# Side-Chain Preferences in a Minibinder for a Plasmid Stabilization Protein

The site considered here poses a problem of mixed chemistry: aromatic and aliphatic side chains lie among arginines and other polar groups, so a binder must cover nonpolar surface without stranding charges or hydrogen-bonding partners. The target is a plasmid stabilization protein from Verrucomicrobiae, and the binder is a helical miniprotein of 85 residues. All structures and binding effects described here are computed, and none has been measured.

Target sequence: MTYEFHPAAEQEYADAAHWYEDQVEGLGGRFAAAIGQAVMSILKEPGRFQHLGDGLRVFRLNRWPYKLYYGYDQGGSHIRIVCVMHQKRQPEYWMERLRR

Starting binder sequence: SVFKKVYDIGKKYGEELGLSEKEYDDAFEEMVAKVDSVIEPGGEPTEESIEELKKVIEEQAKKAKNPRDKIILILLKLYLYLITQ

Co-folded model of the target and the binder:
């Protein structure tokens, strides 16, 4: 099982981690660790989390109010993280990333 | 930042409750996550989000029996105090 971040999703992740680190030293690292654990959970059971149609799925972090949207074809071997998004935001702005 | 002020002020209370630095930092992270669930990071507090935060504090107060849950309550109250000055 392999995975990648869409470049815009990687930037979203980096920006959030930077913002938290600017608030309190070490807080960005804690956020990054939570995202890393989420990715590992997705890789372990990529078909387990809520399906939104057309191979798009969502993983909701337990403690942090963030969601990871990812592409996964059932039975496939590759995961693409298309968005790292705060739970209060709407998904319209990243739907373009599903087009290749 | 308000989170930095809360972190610094709260350290003394964490020590008084017998929390290690690691336990305090974990509790602080949970407090941040609770605030962020009702006030989007980088966003301004609104009357609605302040009322939601008060409800989060009420819920935390019901379960604050051990030092970790008590410090989370203290940190949430400090945060609310600082944003409503």
């Amino acid at each position: 099982m392999t995975y990648e971040f869409h470049p815009a999703a990687e930037q979203e992740y980096a920006d959030a981690a930077h913002w938290y680190e600017d608030q309190v030293e070490g807080l960005g690292g804690r956020f990054a660790a939570a995202i890393g654990q989420a990715v590992m959970s997705i890789l372990k059971e990529p078909g387990r989390f809520q399906h939104l149609g057309d191979g798009l799925r969502v993983f909701r972090l337990n403690r942090w109010p963030y969601k990871l949207y990812y592409g996964y074809d059932q039975g496939g071997s590759h995961i693409r993280i298309v968005c790292v998004m705060h739970q209060k935001r709407q998904p319209e702005y990243w739907m373009e990333r599903l087009r290749r | 930042s308000v989170f930095k002020k809360v972190y610094d002020i709260g350290k003394k209370y964490g020590e008084e409750l017998g929390l290690s630095e690691k336990e305090y930092d974990d509790a602080f992270e949970e407090m941040v996550a609770k605030v962020d669930s009702v006030i989007e990071p980088g966003g301004e507090p609104t009357e609605e989000s302040i009322e939601e935060l008060k409800k989060v504090i009420e819920e935390q107060a019901k379960k604050a029996k051990n030092p970790r849950d008590k410090i989370i309550l203290i940190l949430l109250k400090l945060y609310l105090y600082l944003i409503t000055q």

Initially, the binder's first helix lies against target Trp19, Gln23 and Val24, while its second runs past target Tyr20, Leu27, Arg30, Arg63, Trp64 and Pro65. Each step makes one replacement in the current lead, the best design so far, and is judged against it.

## The far end of the second helix

D36F is predicted to destabilize the complex severely. Binder Asp36 hydrogen-bonds to target Tyr20, rests against Tyr20 and Pro65, and makes a backbone hydrogen bond to His86. With phenylalanine, no binding arrangement can be modelled reliably. The ring probably crowds the site, and it cannot replace the carboxylate's hydrogen bond.

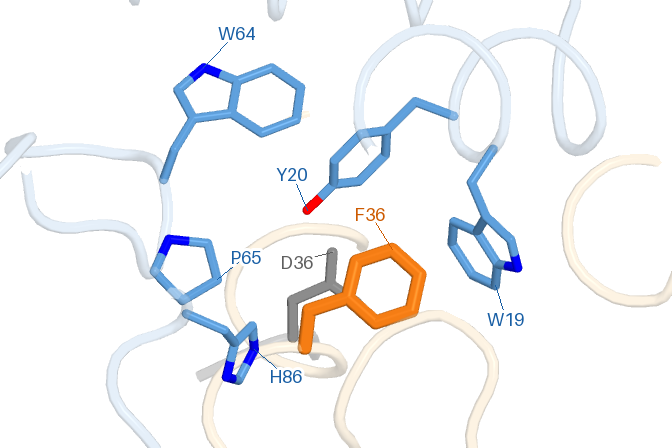
D36F, with the old side chain in gray, the new one in orange, and target residues including Tyr20, Pro65 and His86 in blue. Throughout, dashed lines are the polar contacts of just the one model drawn; only those that persist from model to model count as bonds in the text.

S37R is predicted to stabilize the complex and gives a new lead. Serine only grazes the target, whereas arginine lies along target Pro65, hydrogen-bonds to Gln87 and the backbone of Asn62 and Arg63, and bonds through its own backbone to Lys88. Binder Val38 also gains a backbone hydrogen bond to target Lys88, and binder Glu40 a salt bridge to Arg89. The larger residue appears to bridge a gap that serine leaves open.

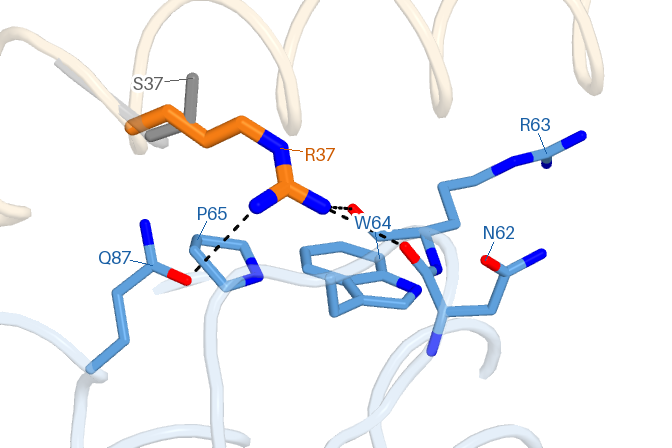
S37R beside target Asn62, Arg63, Pro65 and Gln87.

## The amino terminus and outlying positions

For F3V, the prediction is a less stable complex. Either residue in this first-helix position contacts target Gln23, but valine offers less surface, which may account for the loss. Binder Ser1 also exchanges its hydrogen bond to the Gln23 backbone for another to that residue, and binder Arg37 loses its bond to target Gln87.

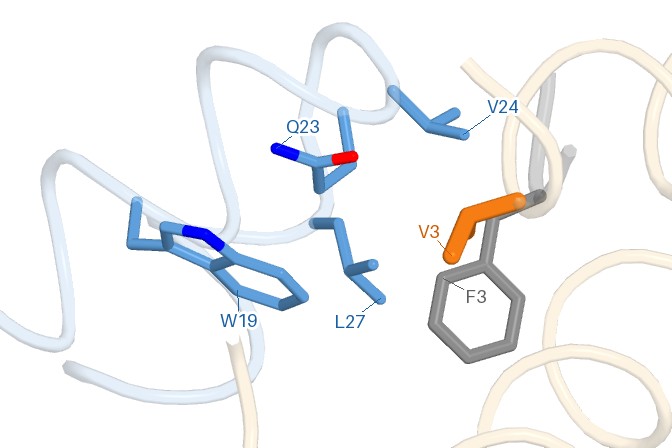
F3V near target Trp19, Gln23 and Val24.

The S1I replacement is likewise predicted to destabilize the complex. The binder's terminal serine sits against target Gln23 and hydrogen-bonds to its backbone, while isoleucine makes only glancing contact. A small polar residue seems better suited to this edge.

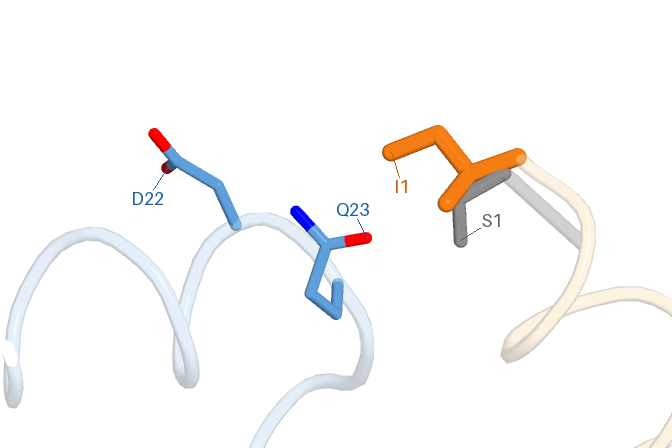
S1I beside target Asp22 and Gln23.

G42F brings a large predicted destabilization. Binder Gly42, in the loop after the second helix, just brushes target Trp19, and the phenylalanine variant has no dependable modelled placement. The loop may need glycine's backbone freedom or lack room for a ring.

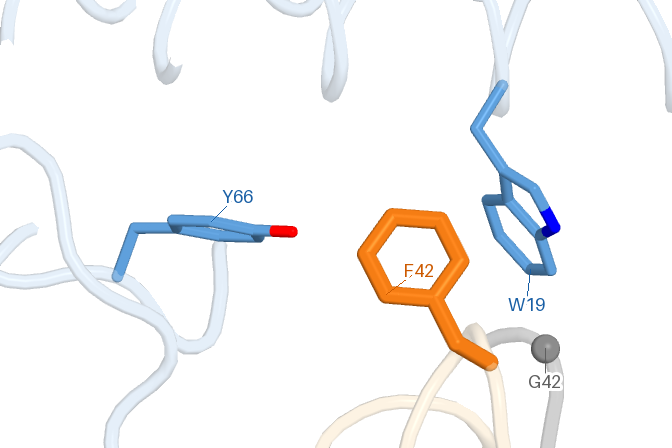
G42F near target Trp19 and Tyr66.

With R68I, the complex is predicted to lose stability. Binder Arg68, on the fourth helix, lies near the like charge of target Arg63, and isoleucine makes no lasting target contact. Relief of that repulsion ought to help, so the local contacts do not explain the result. The effect may be indirect, since binder Asp26 loses its salt bridge to target Arg63 and binder Arg37 its hydrogen bond to Gln87.

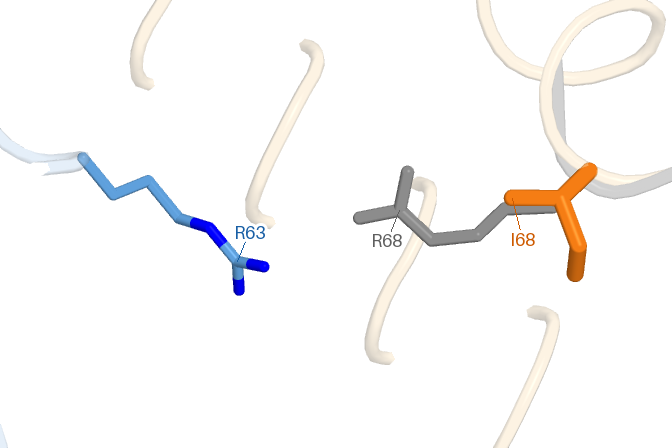
R68I near target Arg63.

## Around target Pro65

R37Q is predicted to destabilize the complex. Glutamine keeps the contact with target Pro65 and the backbone bond to Lys88, but not arginine's hydrogen bonds to Asn62, Arg63 and Gln87. It may be too small to span this region.

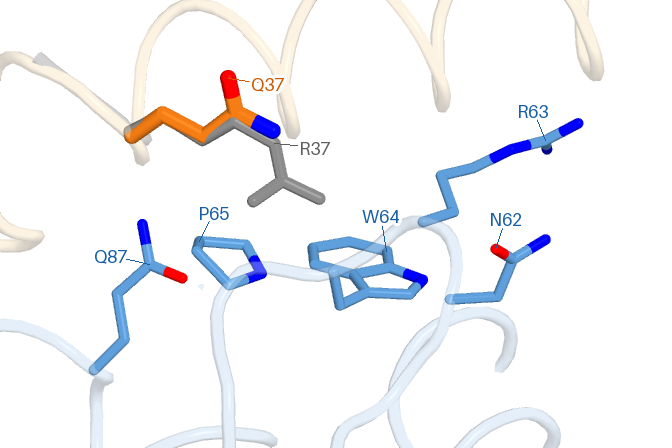
R37Q beside target Asn62, Arg63, Pro65 and Gln87.

D36Y sharply destabilizes the predicted complex. As with phenylalanine, no trustworthy arrangement emerges to compare with aspartate's fit against target Tyr20 and Pro65. An added hydroxyl does not rescue the ring, which suggests that bulk or the missing carboxylate is the difficulty.

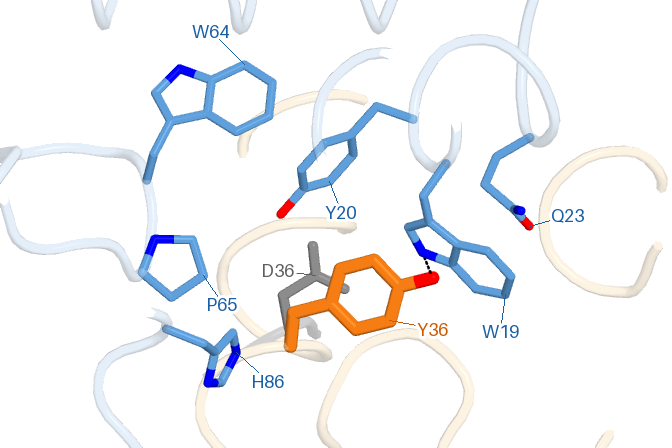
D36Y among target Tyr20, Trp64, Pro65 and His86.

Reversing the charge with R37E is also predicted to destabilize the complex. Glutamate keeps and loses the same contacts as glutamine, and binder Glu30 gives up its salt bridge to target Arg63. Since neutral glutamine also falls short, charge reversal is unlikely to be the whole cause.

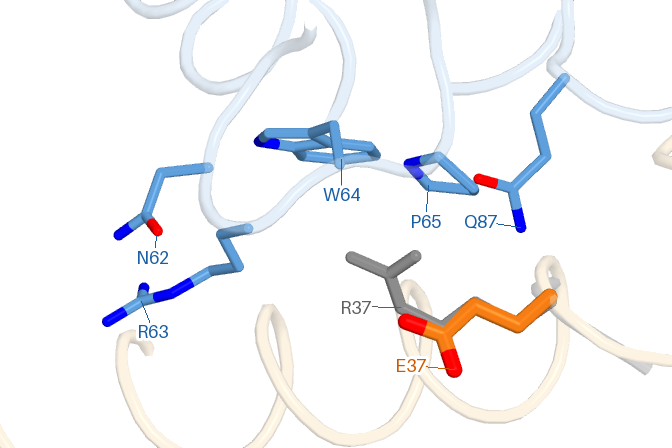
R37E beside target Asn62, Arg63, Pro65 and Gln87.

## The middle of the interface and the fourth helix

D25M is predicted to stabilize the complex and is carried forward. On the binder's second helix, Asp25 scarcely reaches target Arg30, whereas methionine settles across Gly26, Leu27 and Arg30. A flexible nonpolar chain apparently gains more by covering this patch than aspartate does from a nearby opposite charge.

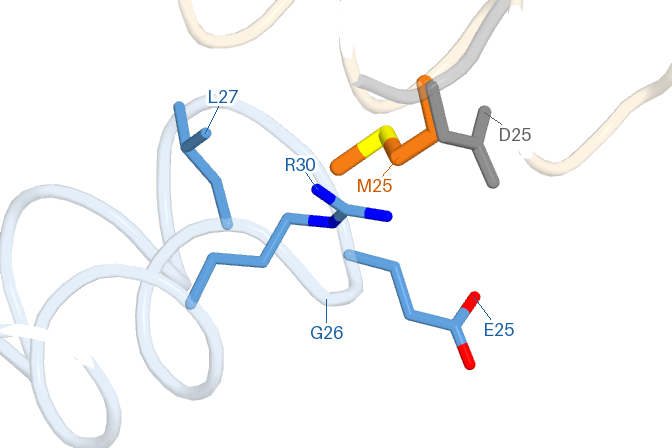
D25M against target Gly26, Leu27 and Arg30.

I71M leaves predicted stability essentially unchanged and is not retained. Neither side chain at this fourth-helix position engages the target consistently, and a new contact between binder Val32 and target Trp64 brings no evident benefit.

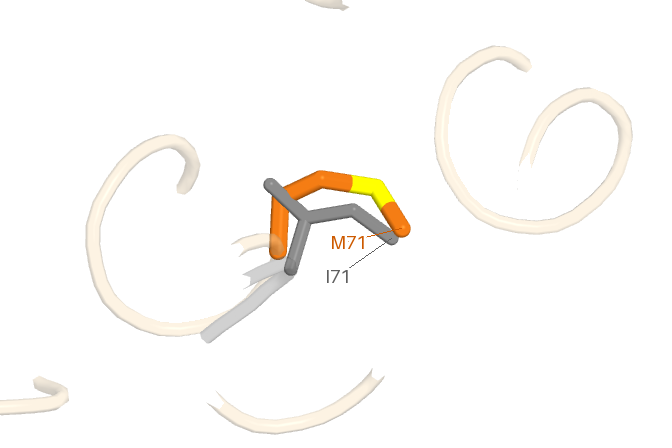
I71M, with no target residue close enough to be drawn.

E30I, too, is predicted to have little effect, so glutamate stays. Isoleucine still lies against target Arg63 but cannot form glutamate's salt bridge. Binder Asp26 also loses its bridge to Arg63, and binder Arg37 its backbone bond to Lys88. These ion pairs seem dispensable, perhaps because binder Glu29 still pairs with Arg63.

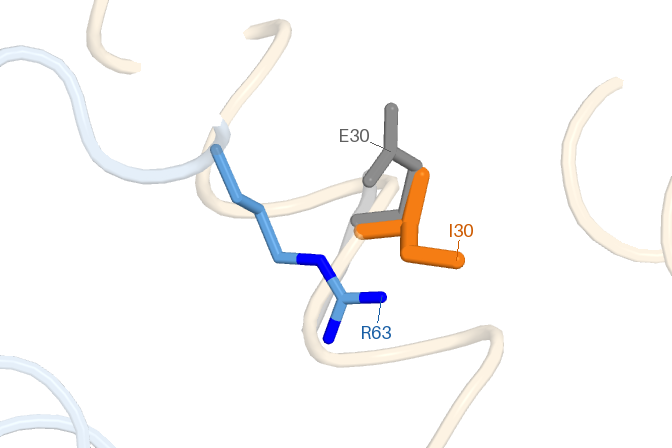
E30I beside target Arg63.

## The target loop from His86 to Arg89

After R37Y, the complex is predicted to be about as stable as the current lead, which keeps arginine. Tyrosine preserves the contact with target Pro65 and the backbone bond to Lys88 but loses the hydrogen bonds to Asn62, Arg63 and Gln87, as glutamine and glutamate do. Its broad ring may compensate, as may a new hydrogen bond between binder Glu40 and target His86. Size may therefore matter more here than positive charge.

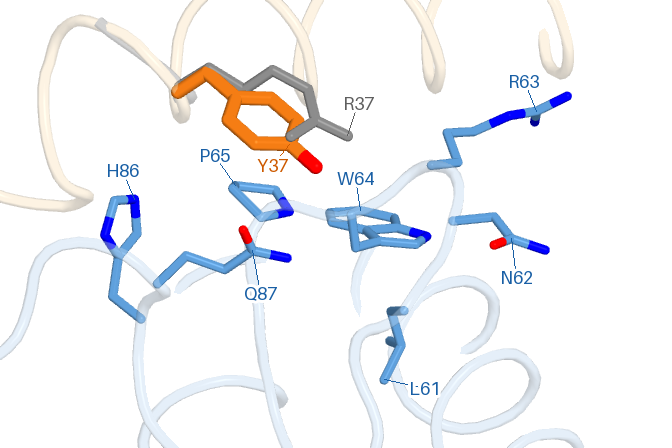
R37Y among target Asn62, Arg63, Pro65, His86 and Gln87.

E40D is predicted to destabilize the complex greatly. From the binder's loop, Glu40 leans against target His86 and forms a salt bridge with Arg89. Aspartate loses these contacts and merely skims Lys88, while binder Asp36 slips away from target Pro65. The charge is unchanged, so the missing methylene, and hence reach, is the likely cause.

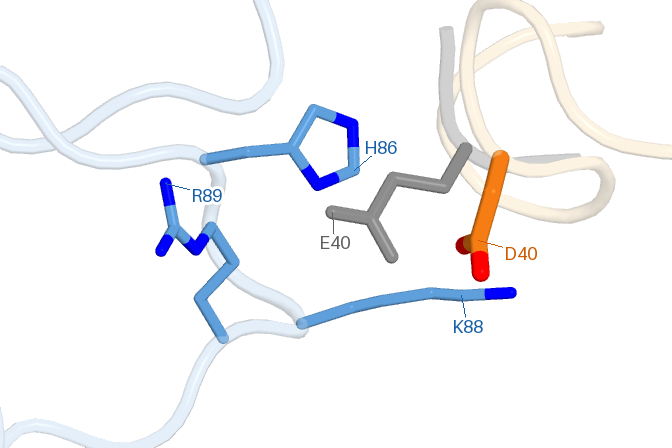
E40D near target His86, Lys88 and Arg89.

## Around target Arg63 and Trp64

E29D lowers the predicted stability of the complex. Binder Glu29, on the second helix, forms salt bridges with target Arg30 and Arg63 and both touches and hydrogen-bonds to Trp64. Aspartate stays against the arginines but pairs only with Arg30 and loses Trp64. Binder Met25, Asp26 and Arg37 also lose contacts with target Leu27, Arg30 and Gln87, respectively. Again, the shorter acid seems to lack reach.

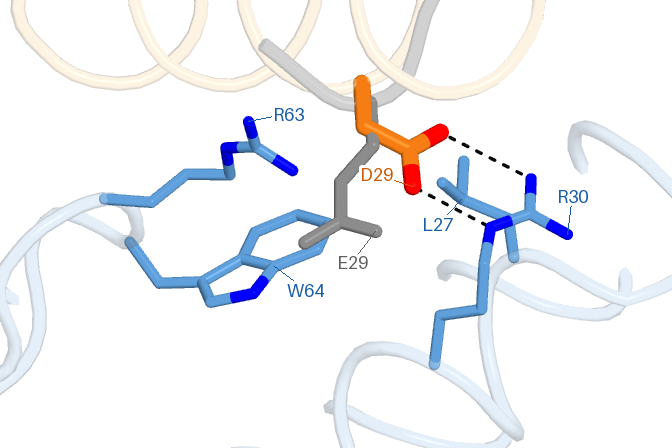
E29D among target Leu27, Arg30, Arg63 and Trp64.

A33I is predicted to stabilize the complex and enters the lead. Alanine, one turn further along the helix, touches only target Arg63, while isoleucine also meets Trp64. The added nonpolar contact apparently outweighs the losses nearby: binder Asp26 no longer pairs with target Arg63, and binder Glu29 gives up its close fit against Arg63 and its hydrogen bond to Trp64.

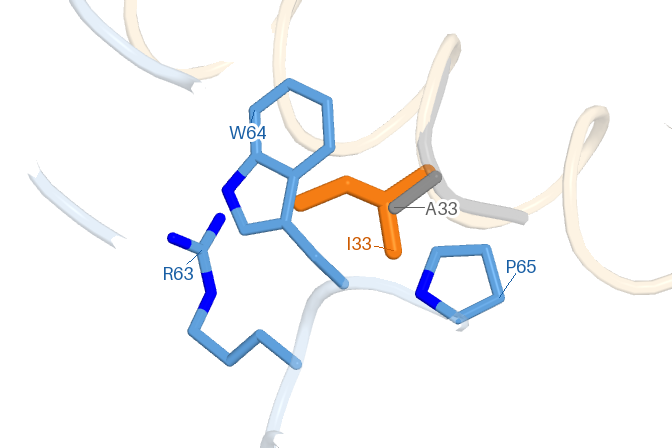
A33I against target Arg63, Trp64 and Pro65.

For I33N, destabilization is predicted. Asparagine keeps isoleucine's contacts with target Arg63 and Trp64, adds Pro65, and hydrogen-bonds to the Arg63 backbone. Binder Glu29 regains its bond to Trp64 but loses its salt bridge to Arg63, and binder Ser1 loses its bond to target Gln23. The new hydrogen bonds probably do not repay the cost of burying an amide where a hydrocarbon fits.

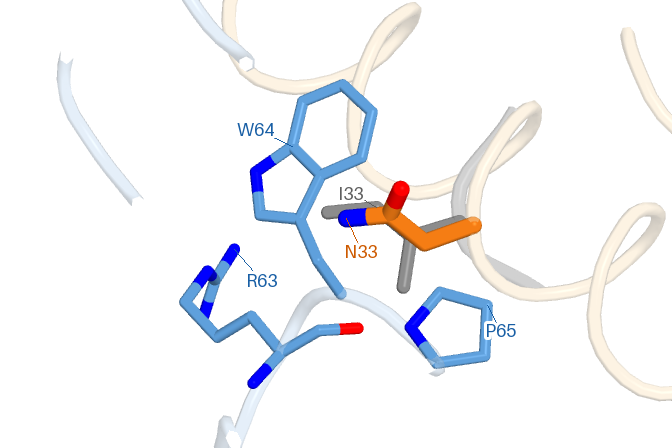
I33N against target Arg63, Trp64 and Pro65.

## The first helix

K4M is predicted to destabilize the complex markedly. Binder Lys4 only lightly contacts target Gln23 and Val24, and methionine has no persistent contact, which hardly explains so large an effect. The interface may shift as a whole: binder Ser1, Tyr7 and Met25 lose contacts with target Gln23, Val24 and Leu27, respectively, while binder Glu29 gains Val24 and Leu27 and binder Val32 gains Gln23.

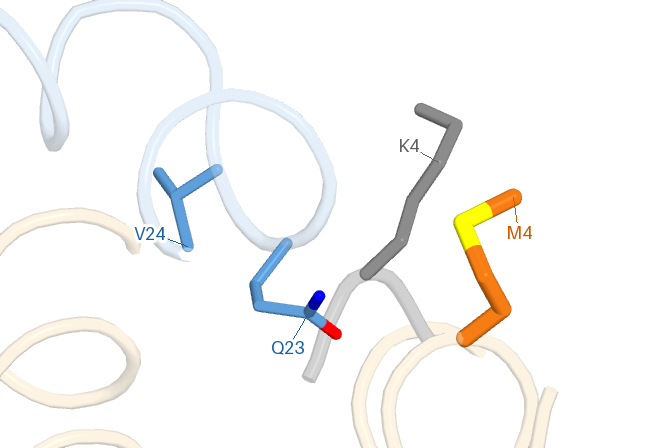
K4M near target Gln23 and Val24.

## What the target asks of a binder

The best design carries D25M + A33I + S37R. Its interface is modelled with confidence, and its complex is predicted to be far more stable than the starting one.

Final binder sequence: SVFKKVYDIGKKYGEELGLSEKEYMDAFEEMVIKVDRVIEPGGEPTEESIEELKKVIEEQAKKAKNPRDKIILILLKLYLYLITQ

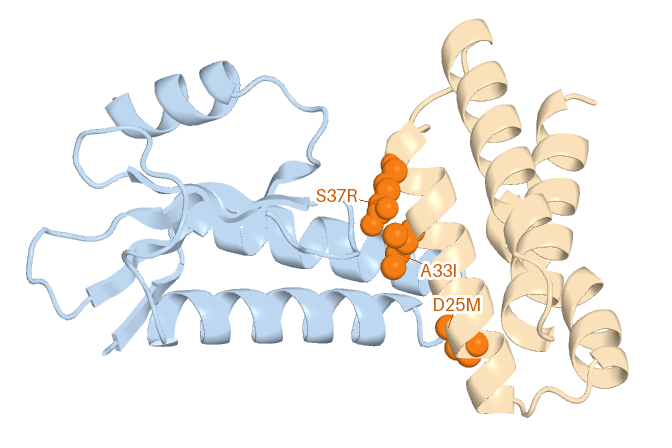
The final complex, with the target in pale blue, the binder in pale orange and side chains that differ from the start as orange spheres.

The predictions favor a second helix bearing nonpolar side chains at binder position 25, over target Leu27 and Arg30, and at 33, against Arg63 and Trp64. Position 37 suits a large residue, arginine or tyrosine, alongside target Pro65. Aspartate is favored at 36, where it hydrogen-bonds to target Tyr20, and the full length of glutamate at 29 and 40, reaching Arg30 and Arg63 in the first case and Arg89 in the second. Binder Ser1 and Phe3 support the edge around target Gln23, while Tyr7, Phe28, Val32 and Pro41 supply nonpolar contacts that were not varied.

The predictions disfavor aromatic rings at binder positions 36 and 42, shortened acids at 29 and 40, asparagine at 33, and serine, glutamine or glutamate at 37. Positions 30 and 71 tolerate the nonpolar replacements tried, but binder Lys4 and Arg68 are best kept, although their direct contacts give little sign of their value.